The target is a DUF1330 domain-containing protein from Myxococcia.

Target sequence: MPTYLSAIITVKNPEKLKEYISQVPATMAPFGATLVFRGKVHTVLNGEEKHHIEAVFSFESAAKIEAWYQSDAYQSLIPVRDEGANMTISILEGF

Starting nanobody, numbered sequentially along the chain: QVQLQESGGGLVQAGGSLRLSCAASGNTDDINGMGWYRQAPGKEREFVAAISITRKAYYADSVKGRFTISRDNAKNTVYLQMNSLKPEDTAVYYCASDFTEYWGQGTQVTVSS

Co-folded model of the target and the binder:
Amino acid sequence: MPTYLSAIITVKNPEKLKEYISQVPATMAPFGATLVFRGKVHTVLNGEEKHHIEAVFSFESAAKIEAWYQSDAYQSLIPVRDEGANMTISILEGF
Amino acid sequence: QVQLQESGGGLVQAGGSLRLSCAASGNTDDINGMGWYRQAPGKEREFVAAISITRKAYYADSVKGRFTISRDNAKNTVYLQMNSLKPEDTAVYYCASDFTEYWGQGTQVTVSS
């Protein structure tokens, strides 16, 4: 059963967000993250726009995602993340 | 749009050392994280080490204290210094960039007992 990390991102400070994003790949490497997609919202076809960027990563399991999120490496990035963006980060189970 | 090329593999006796290099070319402006993975025959590819653009390094438990990852951002090159090599380190070593988006072709490391 596929397991995904989903991030829905509203930019607050582009330079702080870039600082965060540039450091995230190395924190995920020990946990086996693979990029599925990332994109900027181009056009909203229906509904209300509430975010600027969407990103999805594949992991072996929810346990791997939880271990990454709680790791010292990732936790140390949360201050710069919150300066840079409002993010909703979710674990998704495929069906 | 990004090409990764590994070098430095070879045959070495147990206890010896090797230094792997991974050079990135192409559209390298957005490469942030780089790392090393390895795959032994009949086994799944496993994480070895990764390094961030700010040179923060992360290691698998099996290589901590023996392997050191470093990077030269001006050359878009990442290095893996492998010391105190063991037969269990025998594998094809692959370089990968950000979230395993790009992979090199691999370089063979063989550690004889």

All structures and binding effects described here are computed, not measured.

## G33A

Can G33A in the binder's CDR1 be regarded as beneficial for engaging the target? Yes, it is predicted to be. Gly33 only grazes target Pro25, whereas alanine rests against Pro25 and Ala26, its methyl probably filling a small gap beside their helix. Binder Phe99 also gains contact with target Ala33. This mutant becomes the template, the best design so far, on which further changes are made.

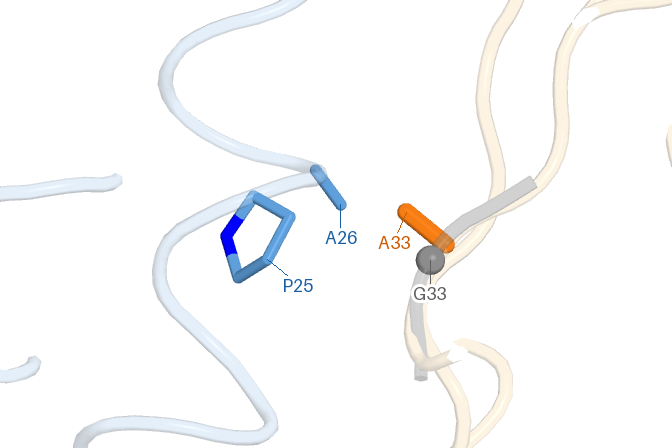
G33A beside target Pro25 and Ala26, with the old side chain gray, the new one orange and target residues blue. Dashes in these pictures mark polar contacts in a single prediction; some don't hold up in repeat predictions, and the text doesn't count them.

## D98N

After D98N in CDR3, does the binder bind more or less avidly? Far less avidly, the prediction says. Asp98 lies against target Pro25, but the mutant has no reliable docked position. Asparagine is similar in size, so the lost charge or altered hydrogen bonding may matter, though the contacts do not show how.

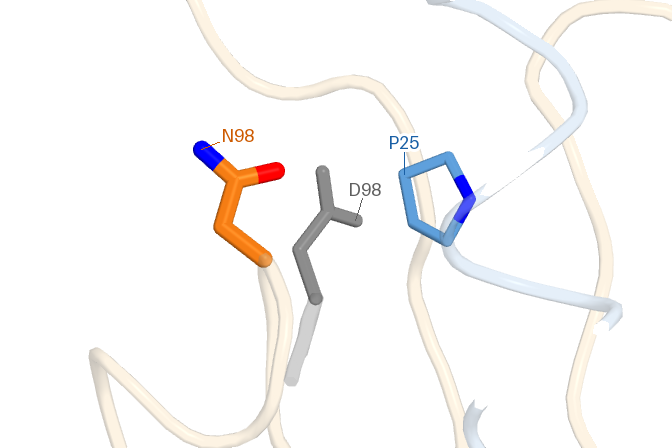
D98N near target Pro25.

## Y58S

Would you expect Y58S in CDR2 to loosen the binder's hold? Yes, the modelled hold loosens greatly. Tyr58 lies across target Ala26 and Ala73, and with serine the binder cannot be placed with confidence. A small polar side chain probably covers this nonpolar patch poorly.

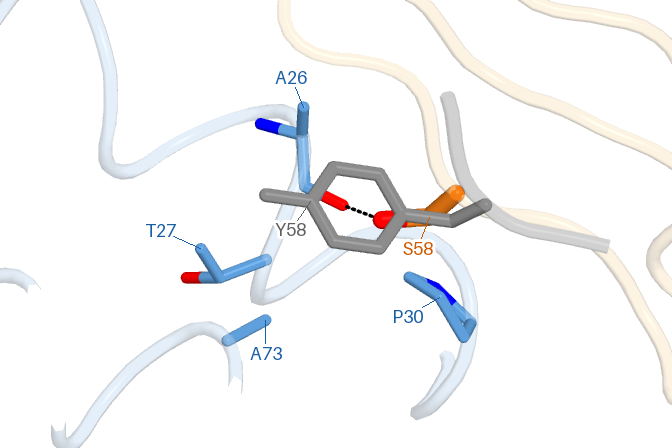
Y58S with target Ala26, Thr27, Pro30 and Ala73.

## A50K and S52K

Do A50K and S52K, both in CDR2, leave the target bound more firmly than the template does? No, far less firmly, by computation. Ala50 skims target Ala26 and Ala29, and Ser52 skims Ala26. No dependable arrangement emerges for the mutant. Long, charged lysines may fit badly against these alanines, though either change could be responsible.

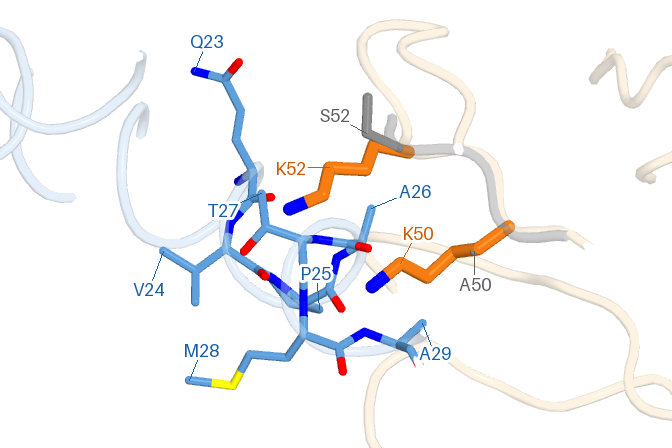
A50K and S52K laid onto the template's pose, beside target residues Gln23 to Ala29.

## T54I and T100W

Should you expect T54I in CDR2 and T100W in CDR3 to boost binding? No, a steep decline is predicted. Thr54 brushes target Gln23, while Thr100 brushes target Ala33 and Thr34. The mutant's placement is uncertain. Crowding by the large tryptophan is plausible, but the pair does not isolate it.

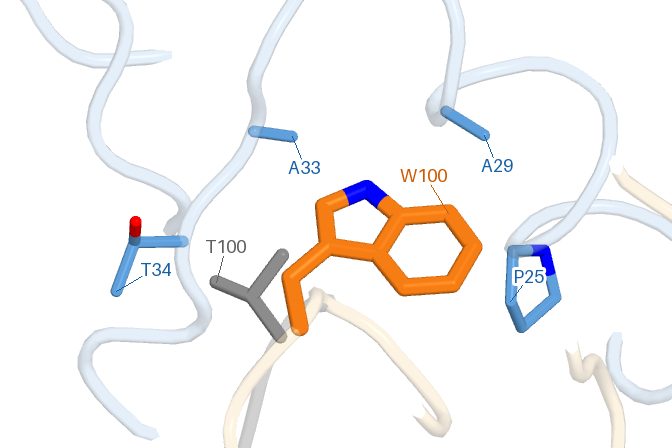
T100W with target Pro25, Ala29, Ala33 and Thr34.

## T100M

Is T100M beneficial for engaging the target? Yes, the model favors it. Where threonine only brushes target Ala33 and Thr34, methionine settles against Gly32 in the target's loop. Its flexible, unbranched side chain may suit the backbone that glycine leaves exposed. Although binder Phe99 loses contact with target Ala33, this mutant becomes the template.

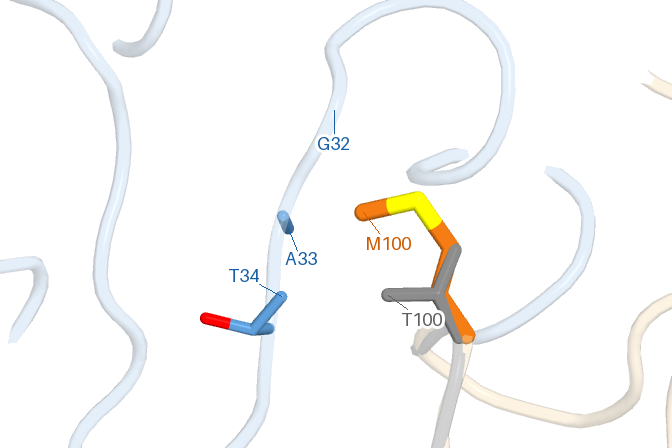
T100M beside target Gly32, Ala33 and Thr34.

## D30S

After D30S in CDR1, is the target bound more or less avidly? Apparently neither; predicted binding is about the same. Neither aspartate nor serine makes lasting contact with the target, which probably explains the indifference. The template keeps Asp30.

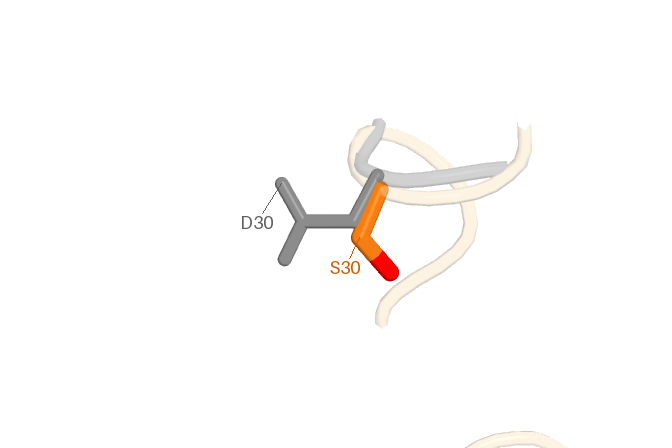
D30S, with no target residue close enough to draw.

## M100W

Would you expect M100W to loosen the hold? Yes, the computed hold loosens sharply. Met100 rests on target Gly32, whereas the tryptophan mutant finds no convincing way to dock. With the change made alone, it seems that a broad, rigid ring suits this spot poorly.

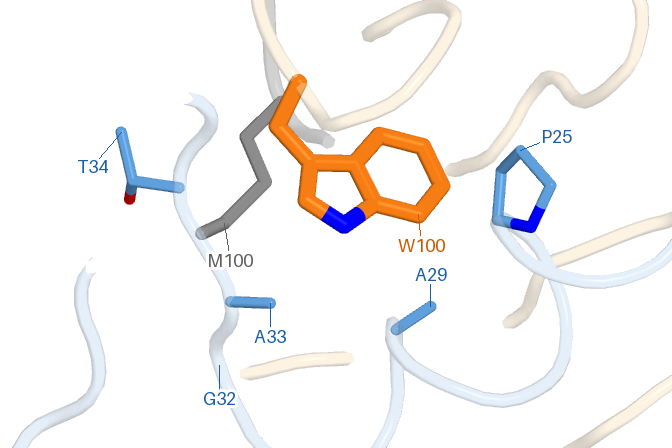
M100W with target Pro25, Ala29, Gly32, Ala33 and Thr34.

## T54V and F99Y

Do T54V and F99Y together leave the target held more firmly? Yes, more firmly in the model. Valine, shaped like threonine but nonpolar, turns a glancing touch on target Gln23 into proper packing. Tyr99 adds a hydroxyl while keeping the phenylalanine's contacts with target Pro25, Met28, Thr34, Leu35 and Phe57, a largely hydrophobic patch between helix and strands. Neither change can be credited separately, and both enter the template.

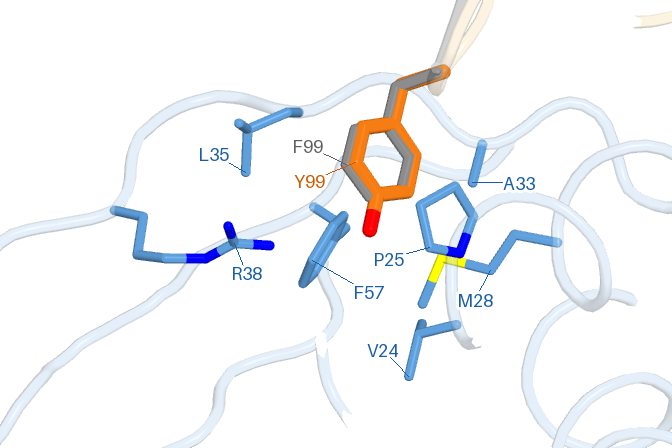
F99Y among target Val24, Pro25, Met28, Ala33, Leu35, Arg38 and Phe57.

## M100G

Should you expect a boost from M100G? No, expect a decline in predicted binding. Methionine's packing on target Gly32 disappears, and glycine makes no persistent contact in its place. Losing the side chain is the likely cost, perhaps along with a floppier CDR3.

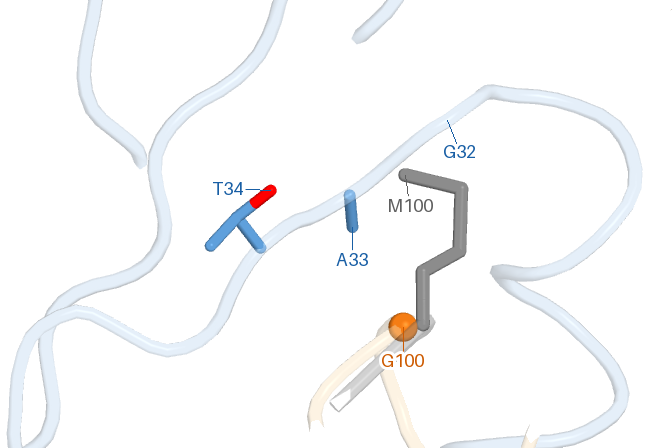
M100G near target Gly32, Ala33 and Thr34.

## D98E and Y99H

Can D98E with Y99H be regarded as beneficial? No, the pair is predicted to be detrimental. Glu98 keeps the negative charge and the contact with target Pro25. His99 retains target Pro25, Thr34, Leu35 and Phe57 but loses Met28. Elsewhere, binder Tyr58 gains target Thr27 and binder Ile53 leaves target Ser22. The smaller, more polar ring may fill the hydrophobic patch less well, though the longer acid could also contribute.

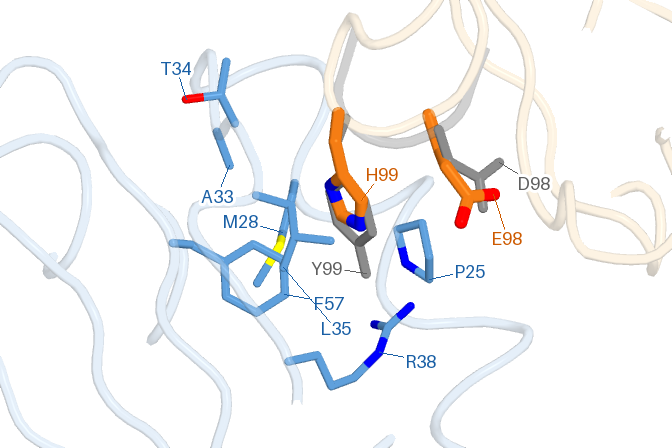
D98E and Y99H with target Pro25, Met28, Leu35, Arg38 and Phe57.

## M100W with Val54 and Tyr99

When M100W is made on the template carrying Val54 and Tyr99, does the binder bind more or less avidly? Much less avidly, according to the model. This time tryptophan is placed, touching target Thr34 as well as methionine's partner Gly32, while binder Ile53 loses target Ser22. These contacts do not explain so large a drop, though the ring may fit only with strain.

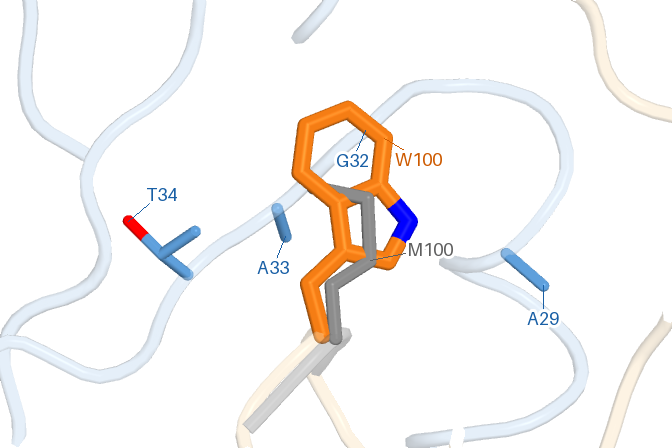
M100W beside target Ala29, Gly32, Ala33 and Thr34.

## Y99K

Would you expect Y99K to loosen the binder's grip? Yes, it is predicted to loosen greatly. Lysine keeps none of tyrosine's contacts with target Pro25, Met28, Thr34, Leu35 and Phe57, and binder Met100 comes off target Gly32. New contacts, from binder Asn32 to target Pro25 and binder Tyr58 to target Thr27, do not compensate. A charged chain is probably a poor substitute for a ring on this greasy surface.

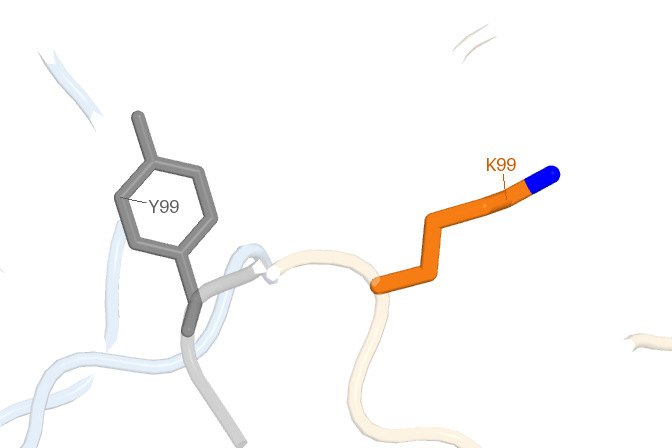
Y99K with the old binder laid onto the new pose, and no target residue close enough to draw.

## A50L and I53Q

Do A50L and I53Q in CDR2 leave the target bound more firmly? No, far less firmly in the prediction. Ala50 sits just within reach of target Ala26 and Ala29, and Ile53 leans on target Ser22, but the mutant yields no trustworthy complex. Leucine may crowd the helix, as lysine may have done, although both enlargements of position 50 come with another change.

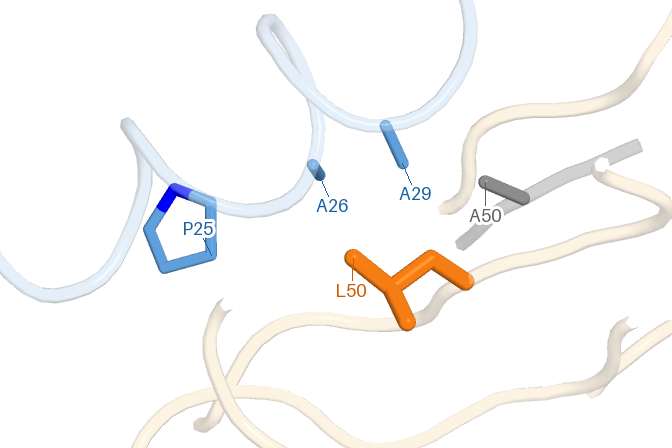
A50L facing target Pro25, Ala26 and Ala29.

## I53K and D98F

Should you expect I53K with D98F to boost binding? No, a large decline is predicted. Lys53 only grazes target Ser22, where isoleucine packs, and Phe98 lies on target Ala29 instead of Pro25. Losing Asp98 may be enough, given D98N, but the lysine's share is unknown.

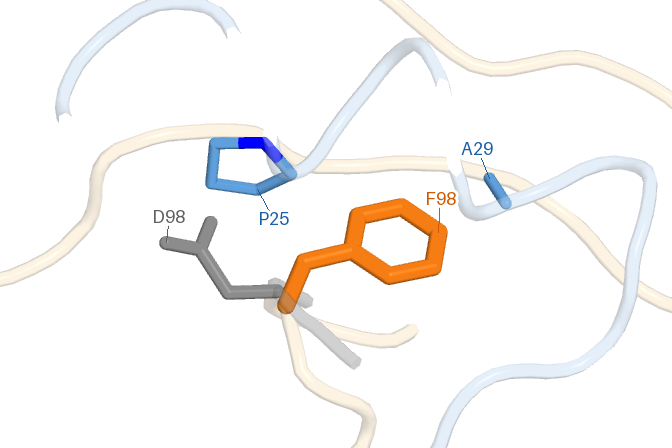
D98F with target Pro25 and Ala29.

## N32F and D98Y

Are N32F in CDR1 and D98Y beneficial for engaging the target? No, they are computed to be strongly detrimental. Binder Phe32 still meets target Ser22, and Tyr98 still meets target Pro25. Binder Tyr58 gains target Thr27, while binder Ile53 loses target Ser22. The contacts say little about why, but Asp98 is again missing.

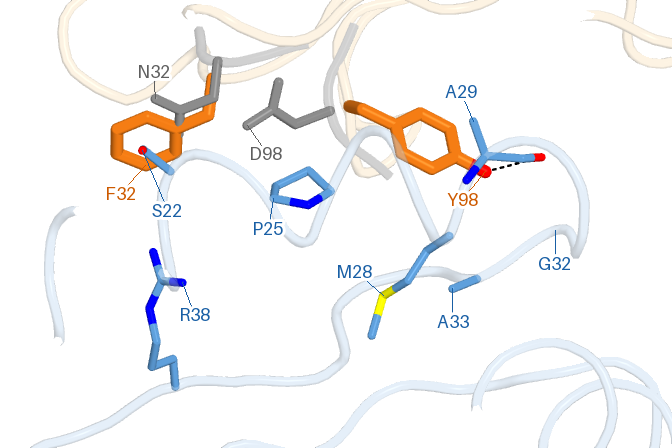
N32F and D98Y with target Ser22, Pro25, Met28, Ala29 and Arg38.

## Y58W and D98W

After Y58W and D98W, does the binder bind more or less avidly? Far less avidly, the modelling suggests. In the template, Tyr58 covers target Ala26 and Ala73, and Asp98 meets target Pro25, whereas the mutant has no credible docked position. Either tryptophan could be too bulky, and the loss of Asp98 prevents a separate verdict on Trp58.

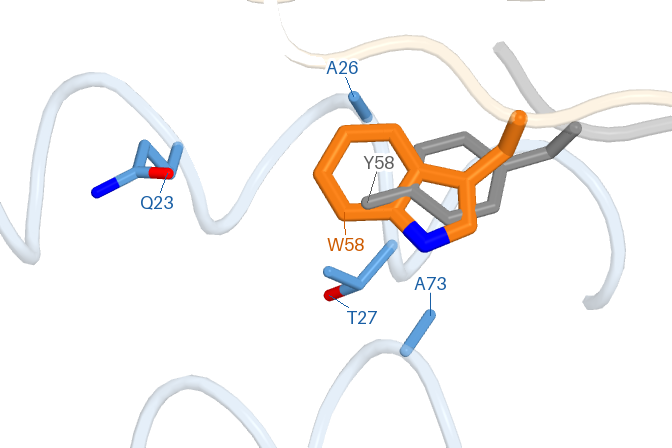
Y58W with target Gln23, Ala26, Thr27 and Ala73.

## Y58V

Would you expect Y58V to loosen the hold? No, the predicted hold is essentially unchanged. Valine trades tyrosine's contacts with target Ala26 and Ala73 for one with Pro30. Set beside Y58S, this suggests that nonpolar packing matters more here than a ring. Binder Ile53 also leaves target Ser22, so that contact may be dispensable. The template keeps Tyr58.

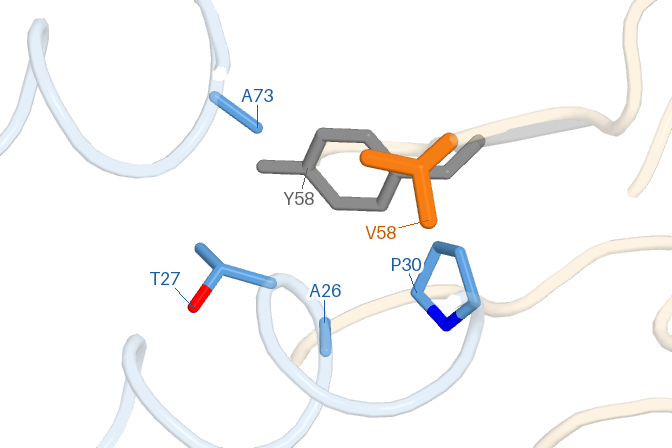
Y58V with target Ala26, Thr27, Pro30 and Ala73.

## The design and its target

The best design carries G33A, T54V, F99Y and T100M. Its interface is modelled with confidence, and it is predicted to bind far better than the starting nanobody.

Final sequence: QVQLQESGGGLVQAGGSLRLSCAASGNTDDINAMGWYRQAPGKEREFVAAISIVRKAYYADSVKGRFTISRDNAKNTVYLQMNSLKPEDTAVYYCASDYMEYWGQGTQVTVSS

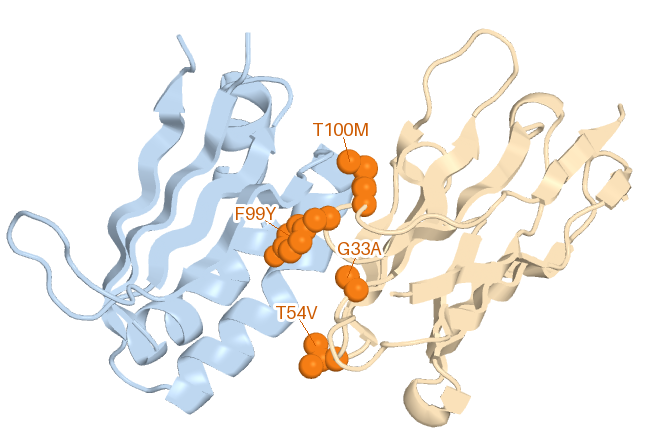
The final complex, with the target pale blue, the binder pale orange and side chains that differ from the start as orange spheres.

The predictions favor close, mostly nonpolar packing along the target's helix from Ser22 to Pro30 and on the neighboring loop and strands. Binder position 99 appears central, with tyrosine or phenylalanine covering target Pro25, Met28, Thr34, Leu35 and Phe57. Around it, they favor alanine at binder position 33 against target Pro25 and Ala26, methionine at 100 against target Gly32, and tyrosine or valine at 58. Val54 on target Gln23 is supported only together with Tyr99. Asp98 is best kept, since every mutant replacing it fares worse, although only asparagine is tried alone.

Binder Asn32 and Ile53 also rest on target Ser22. In the framework, Phe47 lies on target Ala29 and Pro30, and Tyr37 hydrogen-bonds to the backbone of Ala29, though neither is varied.

The predictions argue against lysine at binder position 99, serine at 58, asparagine at 98, and tryptophan or glycine at 100. On the weaker evidence of paired changes, they also discourage histidine at 99 and large side chains at 50 and 52, where the target's helix seems to leave little room.